# Mutating a nanobody against a Planctomycetota acylphosphatase

The nanobody in this series covers a patch of a Planctomycetota acylphosphatase where a helix rich in acidic residues lies beside beta strands. The surface offers charged groups, exposed backbone and several nonpolar side chains. All structures and binding effects described here are computed, and none has been tested by experiment.

Target sequence: MADTAKKIIYKGRVQGVGFRYTASRIADRYELKGYVKNLPDGSVEIFAQGHPDDIQDFIADLQETFAAHIRDREMHKQEPSGRYQGFGIAF

Starting nanobody (VHH) sequence: QLQLVESGGGLVQAGGSMRLSCAASRNTAGFEMGWHRQAPGKQRELVAKILFGNTGLADSVKGRFTISRDNTKNTVYLQMNSLKVEDTAVYYCAAYDDVGDETYWGQGTQVTVSS

Co-folded model of the target and the binder:
């Protein structure tokens, strides 16, 4: 199955709680490509690219870890990009 | 790849209560989850949905039904109170996979409300 890509915006008490670091560690475990960054409005943006099953497992692990912090999310389909060779924290 | 199994259905008198459970075969923390129902001769309709602490309920069940989840058990619940004869239906659990653009369904559990 070809890779897919998603942009995910997490809302809630998600900055300053280790969210980006944890997201990058989980994404590495599932060999996802992309980034995680803080947005000026206090939300966190993730671009995740990989096999759909791996993205779903990443989302489940991240959301379970931060269940008490996340209040909502938005998910947007994205086109896969060749620019990412790994998953990193962006600024 | 995700299997859902409903339980807890049966016969109940009008005004009574019943709790449905939906057990998942794998971690569902990343899914929006829901309950639908289908009465004889009618189209399947959304009853309730949940994502994080955000819930949505059909107007016909507001104030009577509550949806909840226990991610440690991969289980979603539908608490049904003040049941009416018109709540009689097969109730289906759903997991909405926004990543794979598909919906997983259970096989359903019958709820019958007698007057």
């Amino acid at each position: 199955m070809a890779d897919t890509a998603k942009k995910i915006i997490y809302k809630g008490r998600v900055q300053g709680v280790g969210f980006r670091y944890t997201a990058s560690r989980i994404a590495d475990r599932y060999e996802l490509k992309g980034y995680v960054k803080n947005l000026p409005d206090g939300s966190v943006e993730i671009f995740a690219q990989g096999h759909p099953d791996d993205i779903q497992d990443f989302i489940a692990d991240l959301q379970e870890t931060f269940a008490a912090h996340i209040r909502d999310r938005e998910m947007h389909k994205q086109e896969p990009s060749g620019r990412y060779q790994g998953f990193g924290i962006a600024f | 790849q995700l299997q859902l199994v409903e339980s807890g259905g049966g016969l109940v008198q009008a005004g009574g209560s019943m709790r449905l459970s939906c057990a998942a075969s794998r971690n569902t923390a990343g899914f929006e989850m829901g309950w639908h129902r289908q009465a004889p001769g009618k189209q399947r309709e959304l009853v309730a949905k949940i994502l994080f602490g955000n819930t949505g309920l059909a107007d016909s069940v507001k104030g009577r039904f509550t949806i909840s989840r226990d991610n440690t058990k991969n289980t979603v619940y539908l608490q049904m109170n003040s049941l009416k004869v018109e709540d009689t239906a097969v109730y289906y659990c759903a997991a909405y996979d926004d990543v794979g653009d598909e919906t997983y369904w259970g096989q359903g559990t019958q709820v019958t409300v007698s007057s």

Residues are numbered sequentially along each chain, without an antibody numbering scheme. At the start, the binder's CDR1 lies along the target helix from Q56 to E64, CDR2 meets target Q63 and the stretch from I70 to R73, and CDR3 reaches target K6, P52, I55, R73 and M75. Each trial mutates the best design so far, called the template, and is compared with it.

## Trial 1: V99D

Predicted affinity decreases sharply with V99D. The binder's V99, in CDR3, rests against the nonpolar target residues P52, I55 and M75. The variant cannot be placed reliably on the target, so its contacts are unknown, but burying a carboxylate in this patch would probably be costly. The template is unchanged.

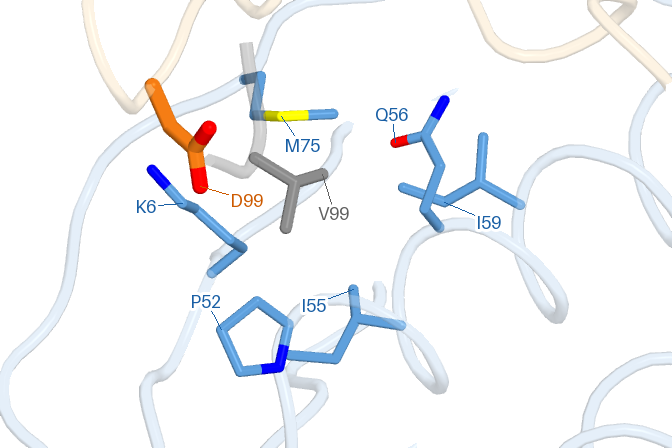
V99D laid onto the earlier design's pose, with the old side chain in gray, the new one in orange and target residues, including P52, I55 and M75, in blue. Dashes in these pictures mark polar contacts in a single prediction; the text follows the consensus of the predictions, so the two can differ.

## Trial 2: A29G

The A29G variant ranks worse and is set aside. In CDR1, A29 touches target A60 and makes a backbone hydrogen bond to target Q63. Modelling yields no dependable arrangement for the variant. Glycine may give up useful methyl packing while making the loop more flexible.

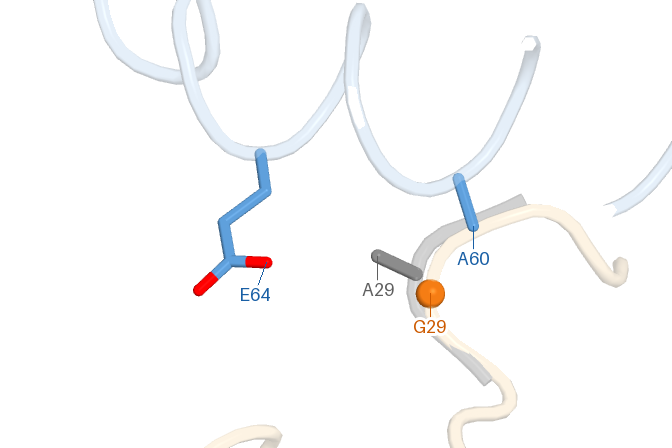
A29G beside target A60 and E64.

## Trial 3: F52L

With F52L, predicted binding is much stronger. The CDR2 phenylalanine lies against target Q63, I70, D72 and R73, and leucine keeps all but R73 in this model. Elsewhere, binder D97 gains a hydrogen bond to target Q56. A smaller side chain that is still hydrophobic may let the loops settle more comfortably. This variant becomes the template.

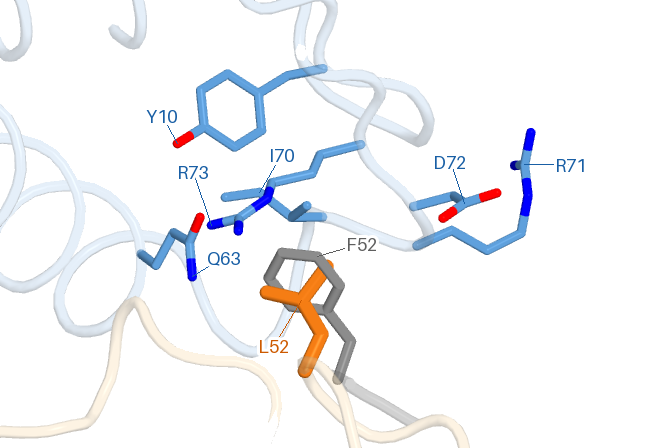
F52L among target Q63, I70, D72 and R73.

## Trial 4: L52Q

L52Q is predicted to be highly damaging. Binder L52 nestles against target Q63, I70 and D72, whereas the glutamine variant has no trustworthy docked position. The side chains are similar in size, which suggests that a polar amide is a poor partner for target I70. Leucine stays.

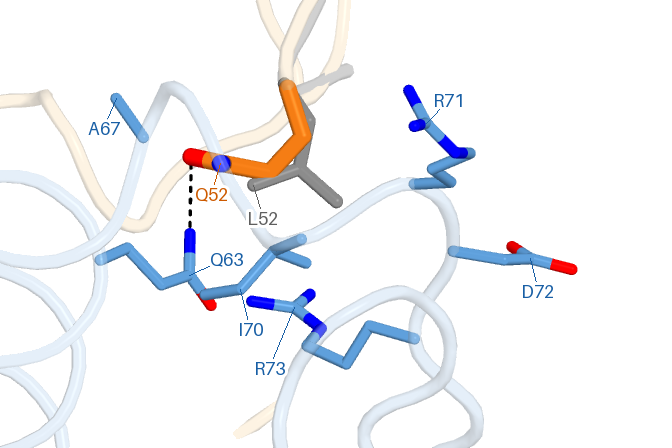
L52Q near target Q63, I70 and D72.

## Trial 5: V99T

The modelled interface deteriorates greatly with V99T. Valine contacts target P52 and I55, but threonine sits against target H76 and K77, and binder D97 loses its hydrogen bond to target Q56. Threonine has nearly the shape of valine, so exchanging a methyl for a hydroxyl seems enough to dislodge CDR3 from the nonpolar patch. The template keeps valine.

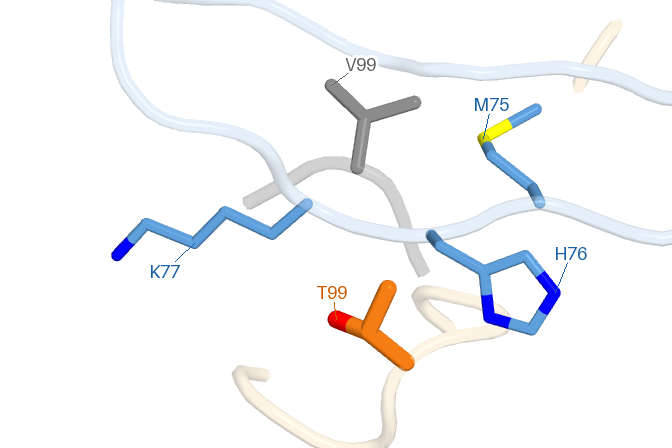
V99T with target M75, H76 and K77, the old binder laid onto the new pose.

## Trial 6: G56D

G56D is predicted to be tolerated, ranking about level with the template. Neither glycine nor aspartate at this CDR2 position makes a persistent contact with the target, which may explain why the added charge matters so little. The mutation is not carried forward.

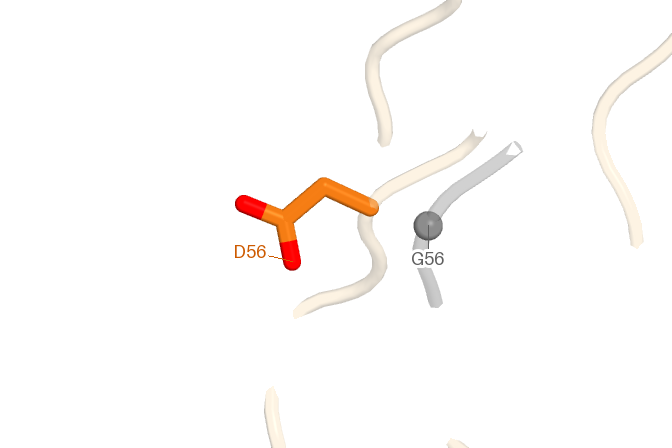
G56D, with no target residue close enough to be drawn.

## Trial 7: N27K and G56A

Together, N27K and G56A increase predicted affinity. In CDR1, N27 forms a hydrogen bond with target E64. The longer lysine instead makes a salt bridge with target D61, hydrogen-bonds to target Y30 and lies against target A60. Binder position 56 still has no lasting contact.

A positive charge facing the acidic helix is a plausible source of the gain, although neither mutation is tested alone. Both enter the template.

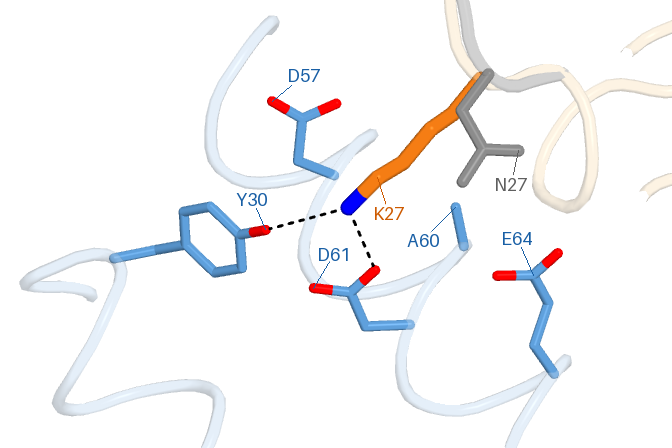
N27K with target Y30, A60, D61 and E64.

## Trial 8: G30Q and L51W

The pair G30Q and L51W ranks far worse and is dropped. Binder Q30 keeps glycine's backbone hydrogen bond to target R73 and adds packing against target I59 and A60. Binder W51 touches target R73, as leucine does.

The surroundings shift, however. Binder L52 leaves target Q63, and binder N54 and D98 lose their hydrogen bonds to target R71 and K6, respectively, while binder V99 picks up target K6 and M75. The added bulk appears to disturb the fit, though the effects of the two mutations cannot be separated.

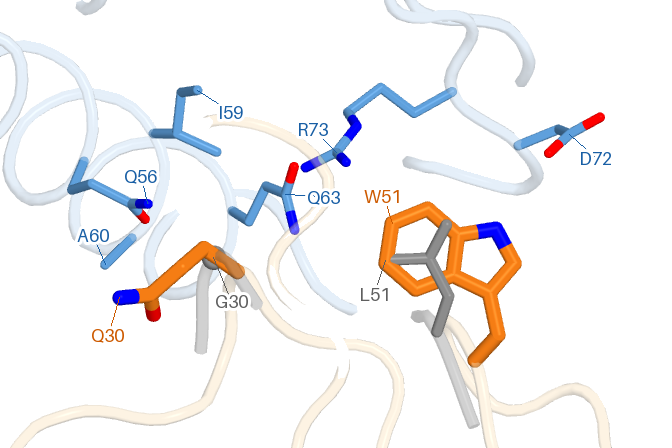
G30Q and L51W near target I59, A60 and R73.

## Trial 9: G30W and L52Y

Predicted binding is much weaker when G30W is combined with L52Y. In the template, G30 bonds through its backbone to target R73, and L52 contacts target Q63, I70, D72 and R73. No convincing complex emerges for the variant. Large aromatic rings may crowd this region, and either could be responsible. Neither is kept.

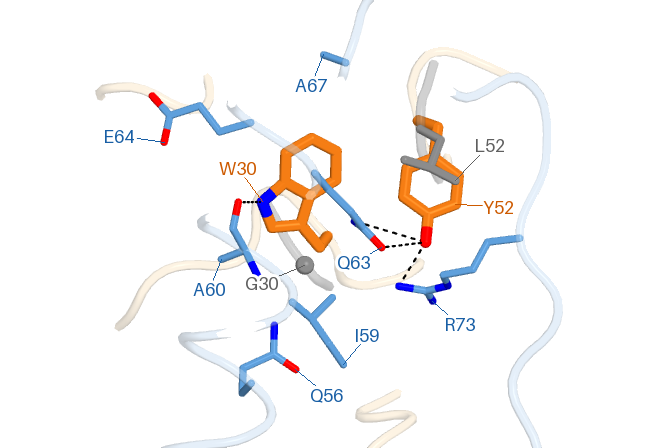
G30W and L52Y with target I59, A60, Q63 and R73.

## Trial 10: A29T and V99H

Combining A29T with V99H causes a large decrease in predicted affinity. Binder T29 retains alanine's contacts and adds a hydrogen bond to target E64. Binder H99 abandons valine's place against target P52, I55 and Q56 and bonds to the backbone of target M75. Binder K27 also loses its hydrogen bond to target Y30, and binder D101 its salt bridge with target K6. The new hydrogen bonds apparently fail to repay these losses, and the template stands.

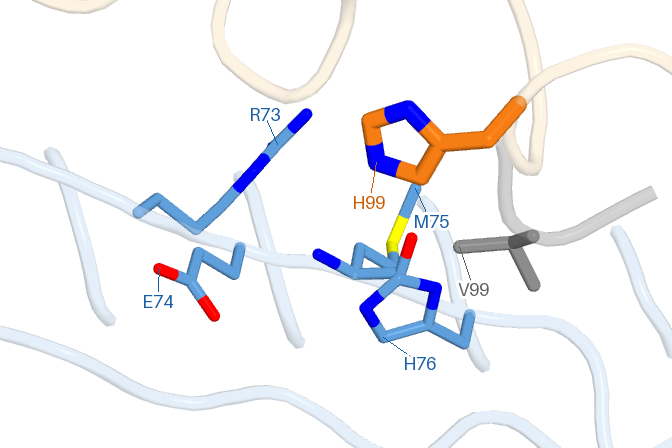
V99H near target R73, E74, M75 and H76, the old binder laid onto the new pose.

## Trial 11: D97H

D97H makes the modelled interface deteriorate severely. The CDR3 aspartate hydrogen-bonds to target Q56, while histidine finds no stable partner. Binder D98 also loses its backbone hydrogen bond to target K6, and binder V99 its contact with target Q56. D97 may therefore help to position the whole loop, and it is retained.

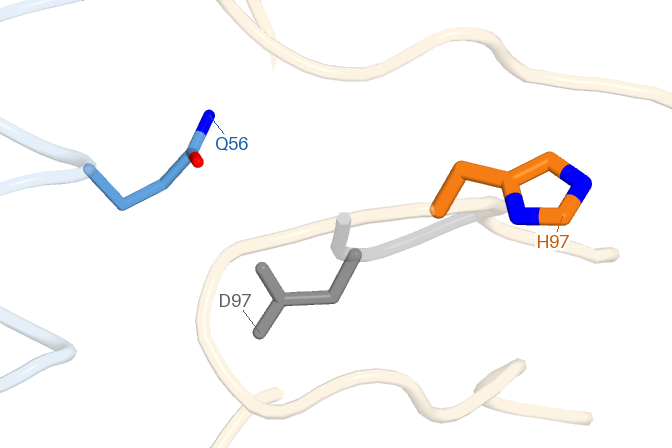
D97H beside target Q56.

## Trial 12: G100I

G100I is predicted to be advantageous. Glycine at this CDR3 position makes no consistent contact, but isoleucine reaches the ring of target P52, extending the nonpolar packing beside binder V99. That gain seems to outweigh the loss of the salt bridge between binder D101 and target K6. The mutation joins the template.

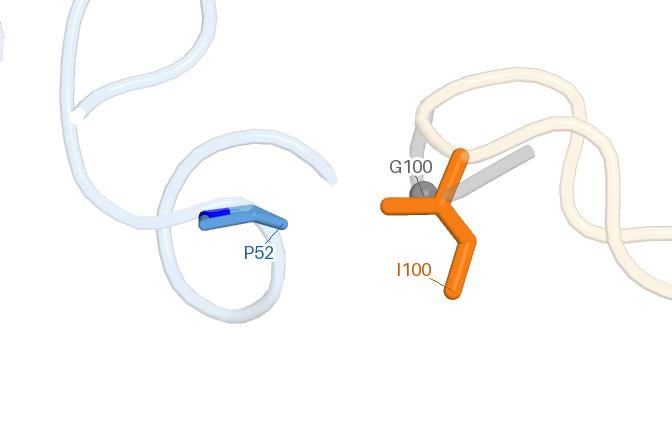
G100I beside target P52.

## Trial 13: F31N

F31N ranks far worse than the template. The CDR1 phenylalanine leans on target Q56, which the smaller asparagine only grazes. Although binder D98 gains a salt bridge with target R73, the broad ring seems more valuable: even a polar residue such as glutamine offers a surface for packing. Phenylalanine stays.

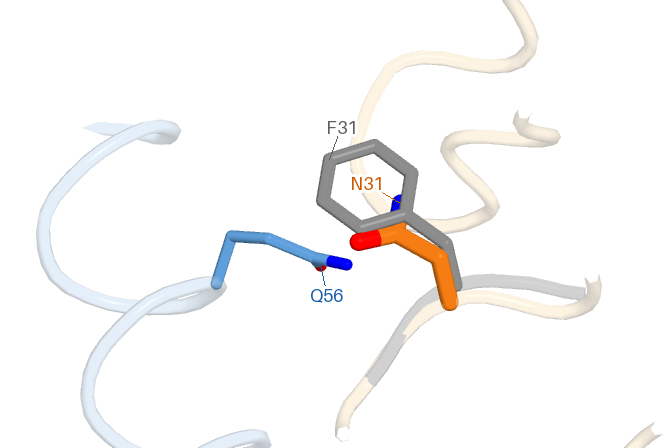
F31N next to target Q56.

## Trial 14: R26F and L52V

With R26F and L52V, predicted binding is weaker. Binder R26 forms salt bridges with target D53 and D57 and a hydrogen bond to the D53 backbone, and phenylalanine replaces none of them. Binder V52 reaches only target I70, giving up Q63, D72 and R73.

Binder K27 also loses target Y30 and A60, and binder N54 loses target R71, although binder D98 gains a salt bridge with target R73. Both mutations remove contacts, so either may contribute. Neither is adopted.

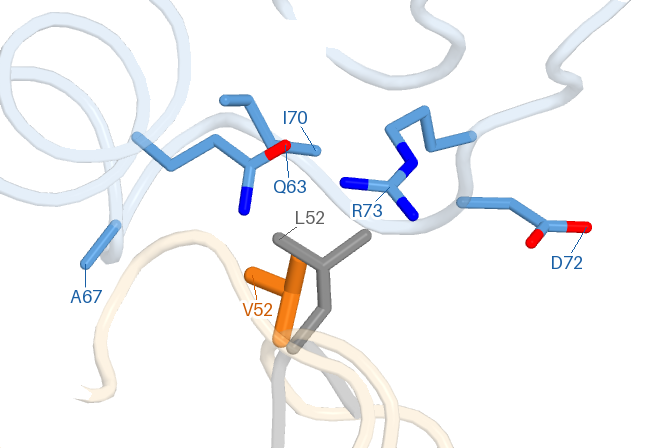
L52V with target Q63, I70, D72 and R73.

## Trial 15: G30T and V99G

G30T together with V99G is predicted to be very damaging. The template's G30 bonds to target R73, and its V99 covers target P52, I55 and Q56. The variant's placement is too uncertain to read contacts from. Threonine could crowd the close approach of CDR1, while glycine would strip CDR3 of a hydrophobic anchor. The pair is discarded.

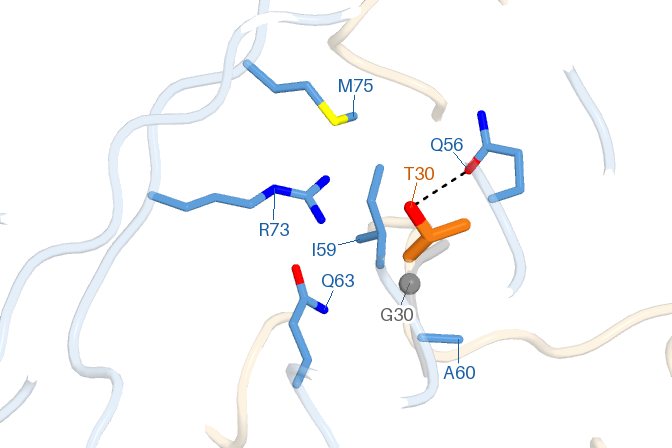
G30T among target Q56, I59, A60 and R73.

## Trial 16: V99L

Predicted affinity decreases with V99L. Leucine keeps target I55 and Q56, loses target P52 and reaches target K6, I59 and M75. Touching more residues does not ensure a better fit, and the compact branch of valine may match this site more closely. The penalty is milder than those for aspartate or threonine, consistent with a preference for nonpolar side chains. Valine remains.

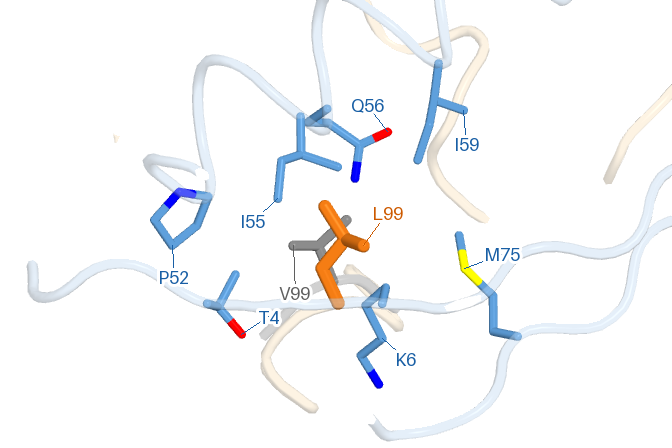
V99L surrounded by target K6, P52, I55, Q56, I59 and M75.

## Trial 17: R26F

On its own, R26F ranks worse. Arginine's interactions with target D53 and D57 disappear, and phenylalanine makes no sustained contact. With the mutation now isolated, the result supports a role for positive charge at this end of the acidic helix. The template keeps arginine.

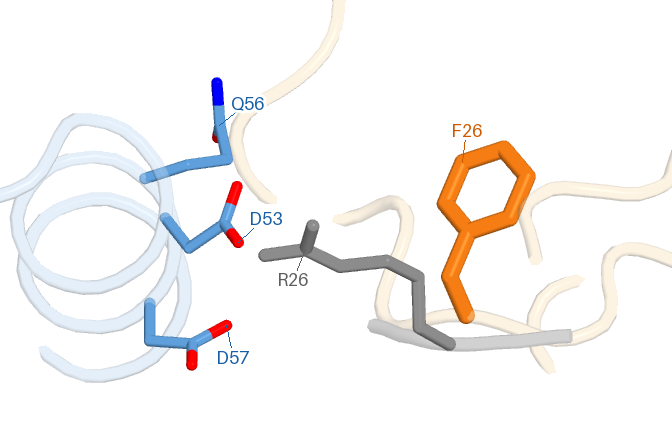
R26F near target D53, Q56 and D57.

## Trial 18: A29V

The modelled interface deteriorates with A29V, which is not kept. Valine preserves the contact with target A60 and the backbone hydrogen bond to target Q63, but no longer touches target E64. Binder K27 gains a salt bridge with that glutamate while losing target Y30 and A60. The branched side chain may alter how CDR1 lies along the helix.

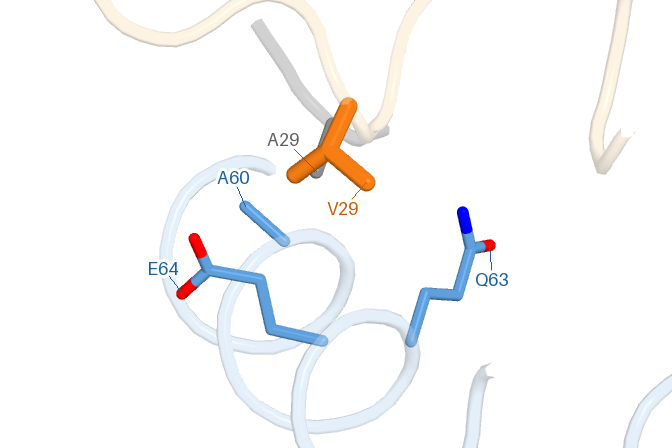
A29V beside target A60, Q63 and E64.

## The final design

The best design overall is the template from trial 12, carrying N27K, F52L, G56A and G100I. It ranks far better than the start, and its interface is modelled with confidence.

Final sequence: QLQLVESGGGLVQAGGSMRLSCAASRKTAGFEMGWHRQAPGKQRELVAKILLGNTALADSVKGRFTISRDNTKNTVYLQMNSLKVEDTAVYYCAAYDDVIDETYWGQGTQVTVSS

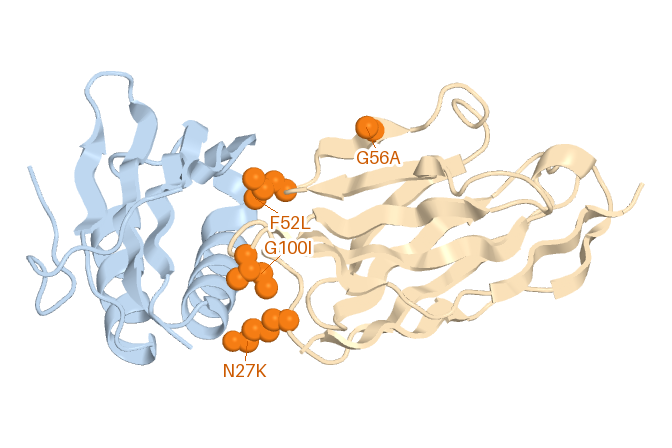
The whole final complex, with the target in pale blue, the binder in pale orange and the side chains that differ from the start as orange spheres.

## What this target wants from a binder

Along the acidic helix, the predictions favor positive side chains in CDR1: binder R26 for target D53 and D57, and probably binder K27 for target D61, although lysine is tested only alongside G56A. Alanine outperforms both glycine and valine at binder position 29, and phenylalanine is preferred to asparagine at position 31, over target Q56. Glycine looks safest at binder position 30, though its replacements all come paired with other mutations.

In CDR2, the models favor a medium-sized hydrophobic residue, leucine, at position 52 against target I70, with binder N54 bonding to the backbone of target R71. In CDR3, they favor D97 as a hydrogen-bond partner for target Q56, V99 against target P52 and I55, and I100 adding cover over target P52.

The predictions argue against polar residues at binder positions 52 and 99, against extra bulk where CDR1 approaches the helix most closely, and against new contacts that come at the expense of the neighboring fit.